Interviewer: This site on an ABM domain-containing protein from Bacillaceae mixes aromatic and aliphatic side chains with acidic ones, so a binder must cover greasy surface without leaving buried charges unpaired.

The target sequence is: MFVKLYSYHIKSDKEEEYLKIQQEADGIYSSFIDEKTLHLQSKKDKTKWLEIHIYKNEKIYNDCIQIIDRQPEIQVLYKRFLEVITSNEEMAEEDYQLIDLKANRIRTGD

The starting nanobody is: EVQLVESGGGVVQPGRSLRLSCAASGFTISSYEMHWVRQAPGKGLEWIGNIQSGGTLFYNPSLKSLVTISRDDSTNTLYLQMNSLRAEDTAIYYCARFEITDSGHRLGRGTFYWGKGTLVTVSS

How do they meet?

Designer: The structures and binding effects here are model predictions, and experiments might show otherwise. The binder's CDR3 loop reaches the target's helices and strands, while framework residues rest against target P72. Each mutant is compared with the parent, meaning the best design so far.

Interviewer: What does E33D+F98E+L107F+R109L do to the binder?

Designer: Predicted affinity decreases sharply, and no reliable pose emerges. In the parent, binder F98 lies against target D69, and binder R109 pairs with target E93. Adding an acid and removing a positive charge may suit this acidic neighbourhood poorly.

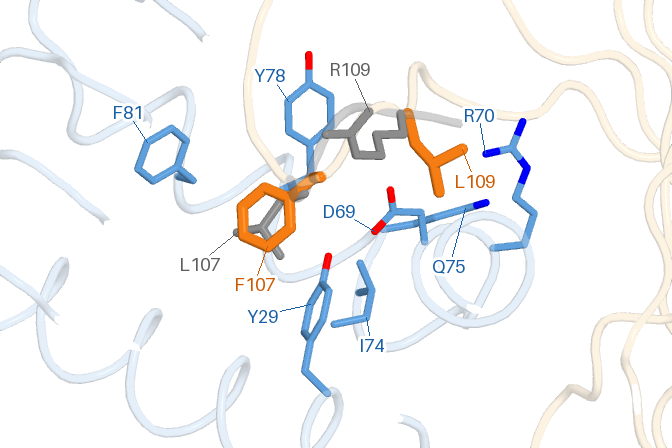
L107F+R109L, with old side chains gray, new ones orange, and target residues including D69 and Y78 blue. In every panel, a dashed line is a polar contact in that particular model; the discussion ignores those that don't recur across predictions.

Interviewer: And I100P+G104P+L107F+T111G?

Designer: Predicted affinity is much lower. Binder L107 normally nestles among target A25, I74, L77, Y78 and F81, while the other positions only graze the target. The prolines and glycine could reshape CDR3, but there is no dependable structure to show it.

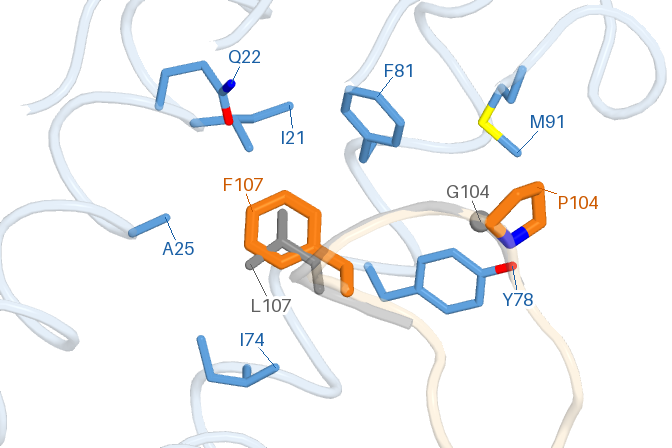
L107F+G104P with target I74, Y78, F81 and M91.

Interviewer: What about E33D+S103Y+R106K+L107V?

Designer: There is a large decrease in predicted affinity, with the pose unresolved. The parent's R106 forms salt bridges with target D26, E35 and E51. Lysine keeps the charge but lacks arginine's broad hydrogen-bonding head, and valine has less reach than leucine; either could matter.

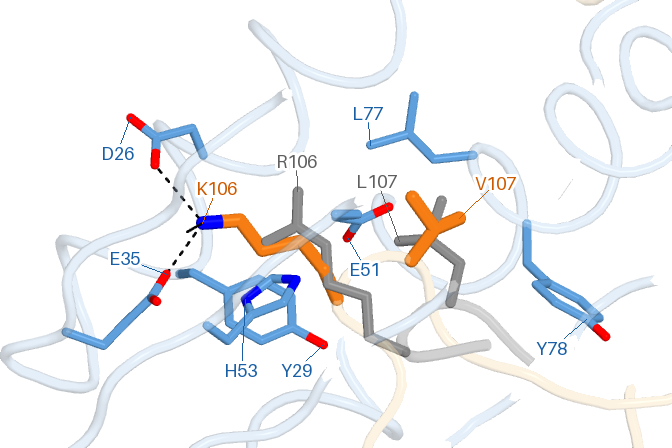
R106K+L107V with target D26, E35, E51 and L77.

Interviewer: How does H105M+L107F+G108Y+R109P fare?

Designer: Its predicted affinity is far lower, and its placement is uncertain. Methionine cannot reproduce binder H105's hydrogen bond to target E51, nor proline binder R109's bonds to target Y6 and Y61, though the cause cannot be singled out.

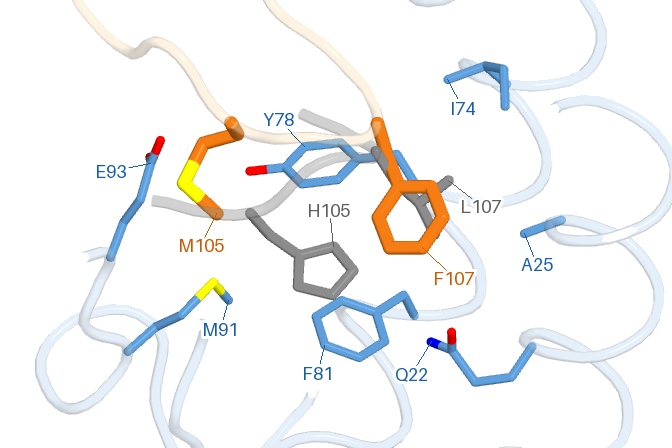
L107F+H105M with target Y78, F81 and M91.

Interviewer: What happens with H35V+G104P?

Designer: Predicted affinity increases, and this mutant becomes the parent. Where glycine only brushes the target, binder P104 rests on target M91 and A92 and may stiffen the loop. Binder S103 gains a hydrogen bond to target Y78, and framework W47 gains contact with target I67 and Q71. Binder position 35, in CDR1, makes no lasting contact either way, so its share is unknown.

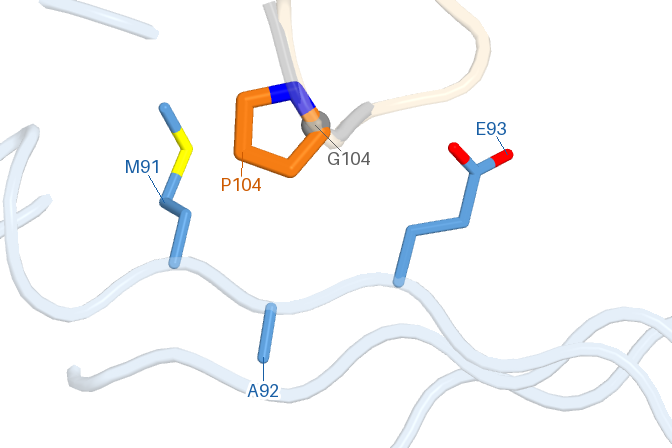
G104P with target M91, A92 and E93.

Interviewer: On that parent, what does H105I+R106S do?

Designer: Predicted affinity decreases greatly. Binder I105 reaches target Y78, F81 and M91 but gives up the hydrogen bond to target E51. Binder S106 bonds to E51, yet arginine's salt bridges vanish, which plausibly leaves the acidic cluster poorly compensated.

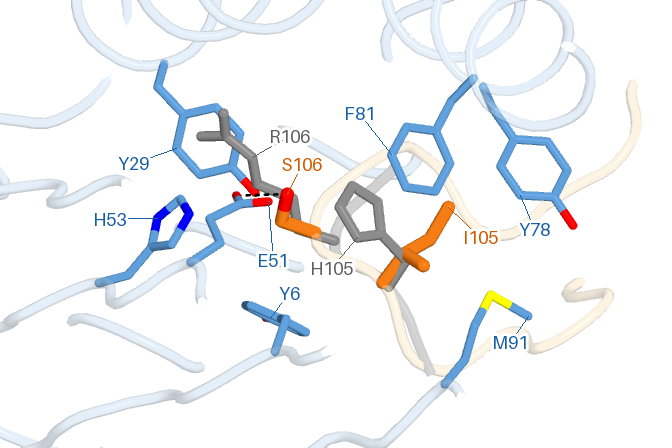
R106S+H105I with target Y29, E51, F81 and M91.

Interviewer: And P104R+L107F?

Designer: Predicted affinity is much lower. Binder R104 trades proline's packing for a hydrogen bond to the backbone of target N88. Binder F107 adds target I21 to leucine's contacts, but binder S103 and R109 lose hydrogen bonds to target Y78 and Y61, suggesting a displaced loop.

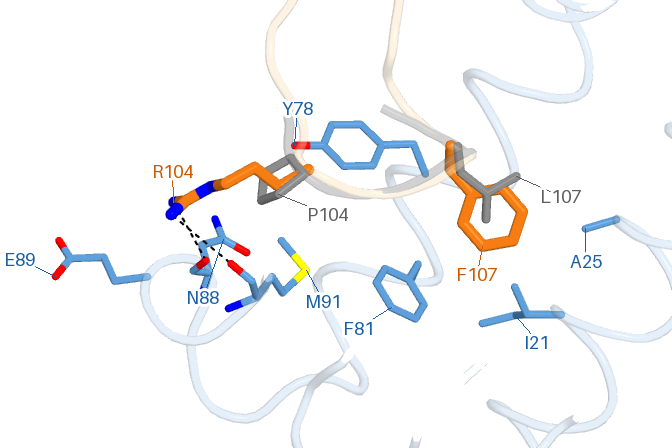
L107F+P104R with target I21, F81 and N88.

Interviewer: What comes of E33D+F58W+R106K+F112H?

Designer: A steep decrease in predicted affinity, with no trustworthy pose. Lysine again replaces the arginine at the acidic cluster, and histidine offers less hydrophobic surface where binder F112 meets target R70, P72 and Q75. Both are possible causes.

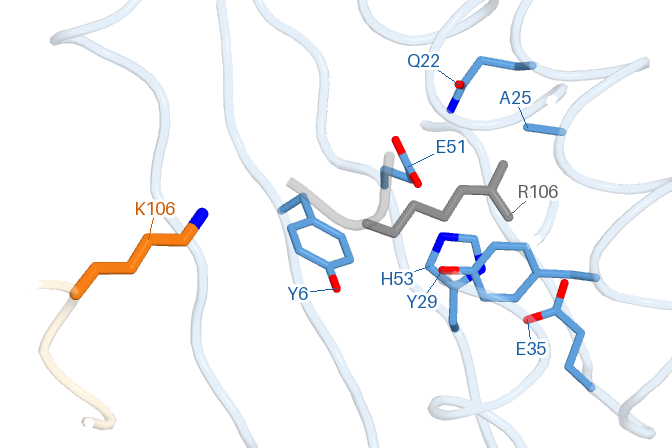
R106K laid onto the parent's pose, with target Y29, E35 and E51.

Interviewer: How about I100P+P104G+L107F+T111I?

Designer: Predicted affinity is lower. Binder G104 only skims target M91 and A92, and binder I111 cannot keep threonine's hydrogen bond to target Q75. Binder F107 gains target I21 but loses I74, while binder P100 has no stable contact. The loop seems less well seated.

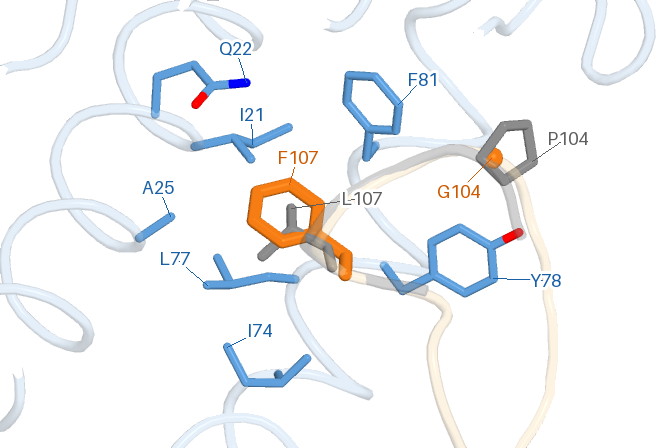
L107F+P104G with target I21, I74 and F81.

Interviewer: What does S103K+G108I give?

Designer: Far lower predicted affinity. Binder I108 gains packing against target Y78 and M91, but binder K103 loses serine's hydrogen bond to that tyrosine, and binder L107 loses contact with it too. Framework W114 also lets go of target P72 and Q75. The added bulk may disturb the existing fit.

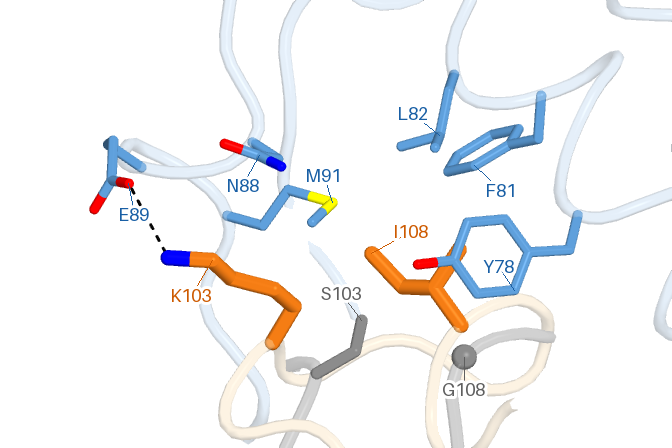
S103K+G108I with target Y78, N88 and M91.

Interviewer: And F98Y+R106W?

Designer: Predicted affinity decreases. Binder W106 retains arginine's packing partners, adds target I74 and hydrogen-bonds to target E51, but a neutral ring forms no salt bridges. Binder Y98 keeps target R70 and loses D69. Extra packing apparently cannot make up for these losses.

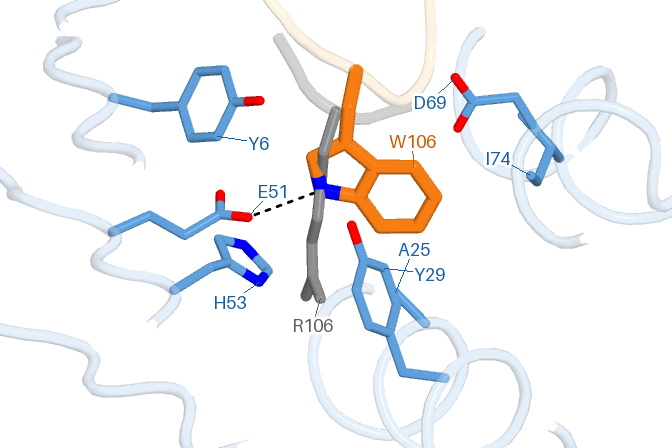
R106W with target Y6, Y29, E51 and I74.

Interviewer: What is the effect of R106H+L107Y?

Designer: Predicted affinity decreases substantially. Binder H106 hydrogen-bonds to target Y29 and E51, without salt bridges. Binder Y107 bonds to target Q22 but leaves L77. Histidine is shorter than arginine and mostly neutral, so it probably serves the acids less well.

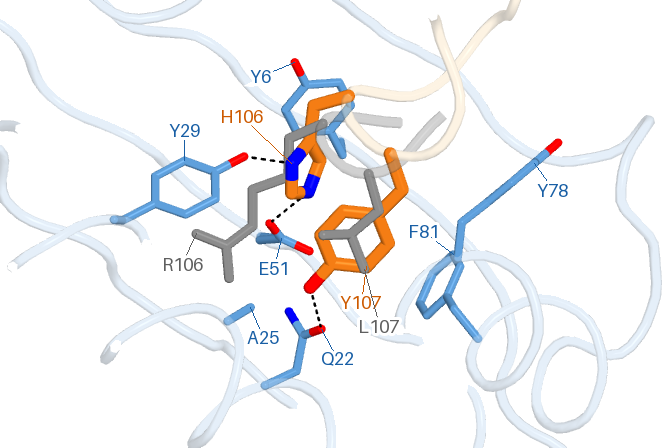
R106H+L107Y with target Q22, Y29 and E51.

Interviewer: How does R109N+F112I compare?

Designer: It has lower predicted affinity. Binder N109 hydrogen-bonds to target D69 and avoids the like charge of target K4, but forfeits arginine's links to target Y6, Y61, I65 and E93. Binder I112 keeps its backbone bond to target Q75 while losing the ring's packing. Both replacements may be too small.

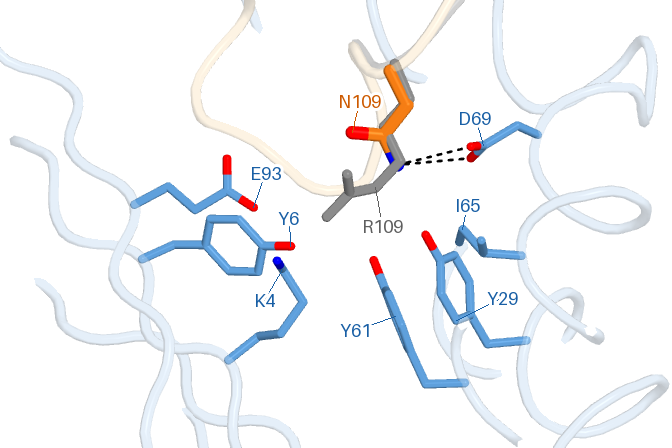
R109N with target K4, Y61, D69 and E93.

Interviewer: What about F98Y+I100T+L107D+F112V?

Designer: Predicted affinity is far lower, and no convincing complex emerges. Aspartate at binder position 107 would put a charge into leucine's hydrophobic pocket. Stripping water from a carboxylate is costly, making this a likely contributor.

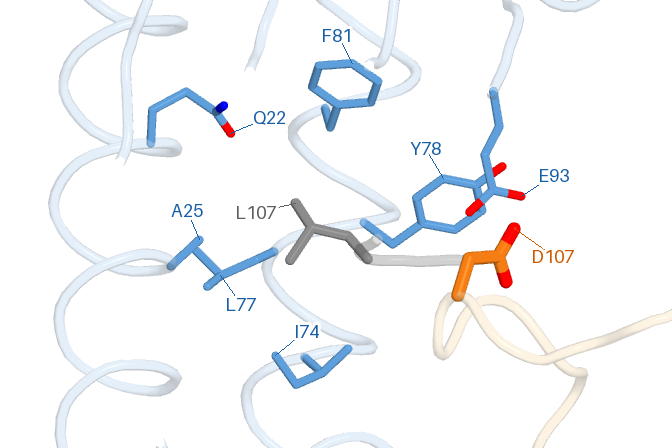
L107D laid onto the parent's pose, with target I74, L77 and F81.

Interviewer: And V35H+Q52E+I100P+L107F?

Designer: Predicted affinity decreases markedly, leaving the pose in doubt. Of these binder positions, only 107 has substantial target contact in the parent. Phenylalanine fits there in some other mutants, so the contacts alone do not explain this result.

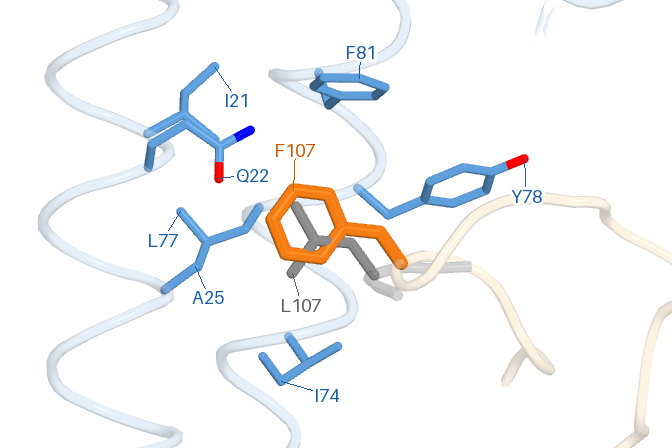
L107F with target A25, I74, Y78 and F81.

Interviewer: What happens with E33D+Q52D+F58Q+H105F?

Designer: Predicted affinity is higher, and all these substitutions pass into the new parent. Binder F105 gives up target Y6 and the hydrogen bond to E51, keeps Y8 and F81, and gains Y78, I85 and M91, surroundings that seem suited to a nonpolar ring. In CDR2, Q58 now meets target I67, while D52 has no regular partner. Binder D33 preserves the salt bridge to target R70. There are costs, including binder R106's bridge to target E35, and no single substitution can take the credit.

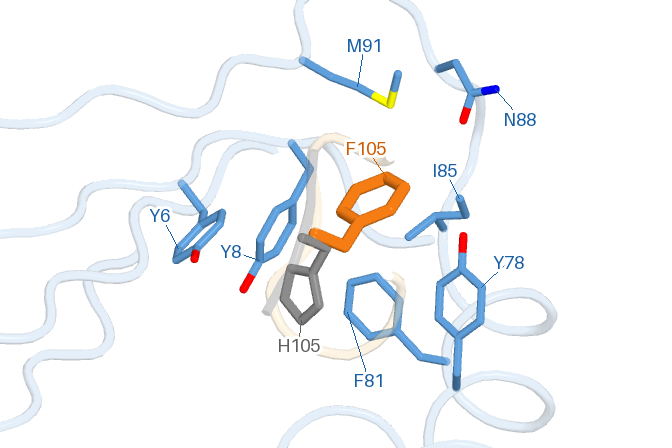
H105F with target Y8, Y78, F81, I85 and M91.

Interviewer: From there, what does F105L+F112N do?

Designer: Predicted affinity is much lower, without a credible pose. The binder loses the rings facing the target's F81 patch and its stretch from R70 to P72. Smaller leucine and polar asparagine presumably cover those surfaces less well.

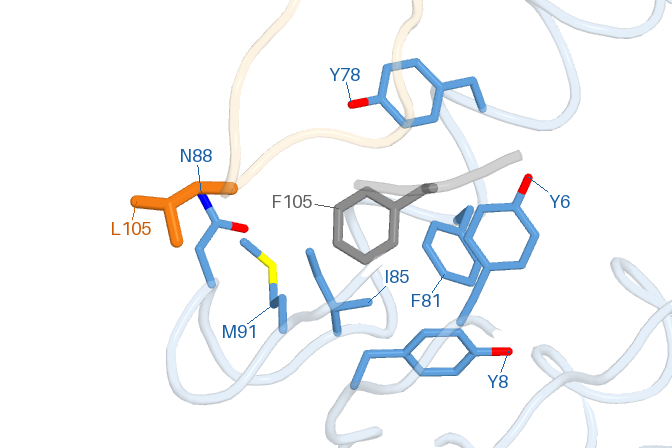
F105L laid onto the parent's pose, with target Y8, F81 and I85.

Interviewer: How about L107F+R109L?

Designer: Predicted affinity decreases sharply, and the binding geometry is unclear. In this parent, R109 lies against target I65 and forms a salt bridge with target D69. Leucine cannot supply that charge, and a bulkier binder residue 107 may add strain.

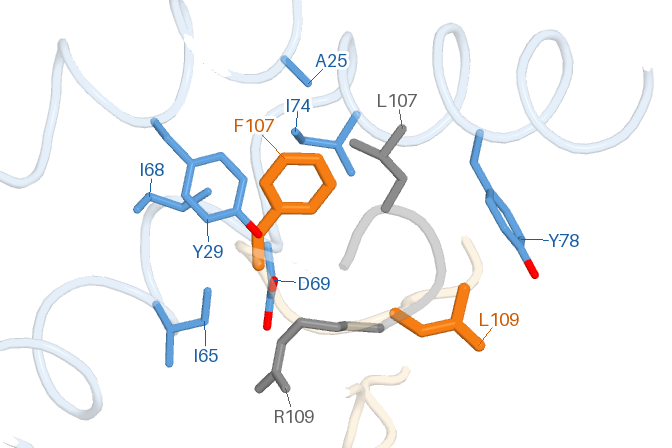
L107F+R109L laid onto the parent's pose, with target I65, D69 and I74.

Interviewer: And R109N+F112D?

Designer: Predicted affinity is far lower, with no reliable placement. Asparagine removes the charge paired with target D69, while aspartate replaces the ring against target P72. Losing both kinds of interaction could account for the result.

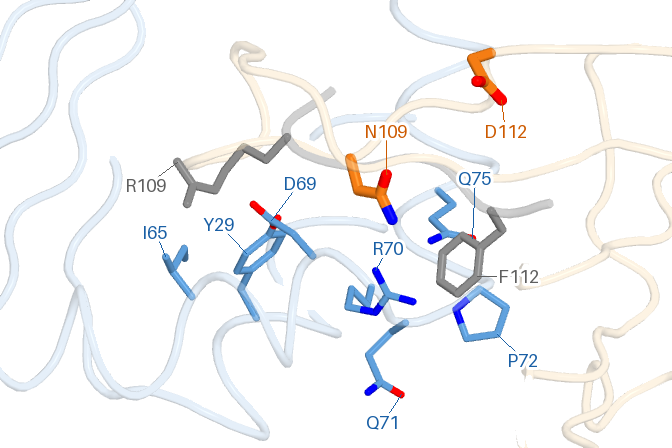
R109N+F112D with target D69, R70, P72 and Q75.

Interviewer: Which design is best overall?

Designer: The one carrying E33D+H35V+Q52D+F58Q+G104P+H105F. Its predicted affinity is much higher than the starting nanobody's, and its interface is modelled with moderate confidence.

Its sequence is: EVQLVESGGGVVQPGRSLRLSCAASGFTISSYDMVWVRQAPGKGLEWIGNIDSGGTLQYNPSLKSLVTISRDDSTNTLYLQMNSLRAEDTAIYYCARFEITDSPFRLGRGTFYWGKGTLVTVSS

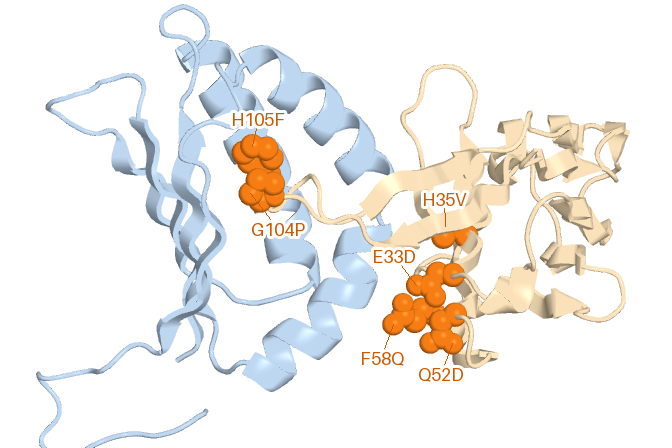
The whole final complex, with the target pale blue, the binder pale orange and side chains that differ from the start as orange spheres.

Interviewer: What does this target want from a binder?

Designer: The predictions favor a CDR3 with proline at 104 against target M91, phenylalanine at 105 in the hydrophobic patch, arginine at 106 between target D26 and E51, and leucine at 107 against the helices. They also favor keeping binder R109 beside target D69, binder F112 on target P72, and the small hydroxyl side chains of binder S103 and T111 bonded to target Y78 and Q75. An acid at binder position 33 pairs with target R70, and hydrophobic framework residues surround target P72.

Because the substitutions come in groups, these preferences are inferences. Still, the predictions argue against replacing either arginine, resizing or charging the leucine, removing the ring at binder position 112, or crowding binder positions 103 and 108.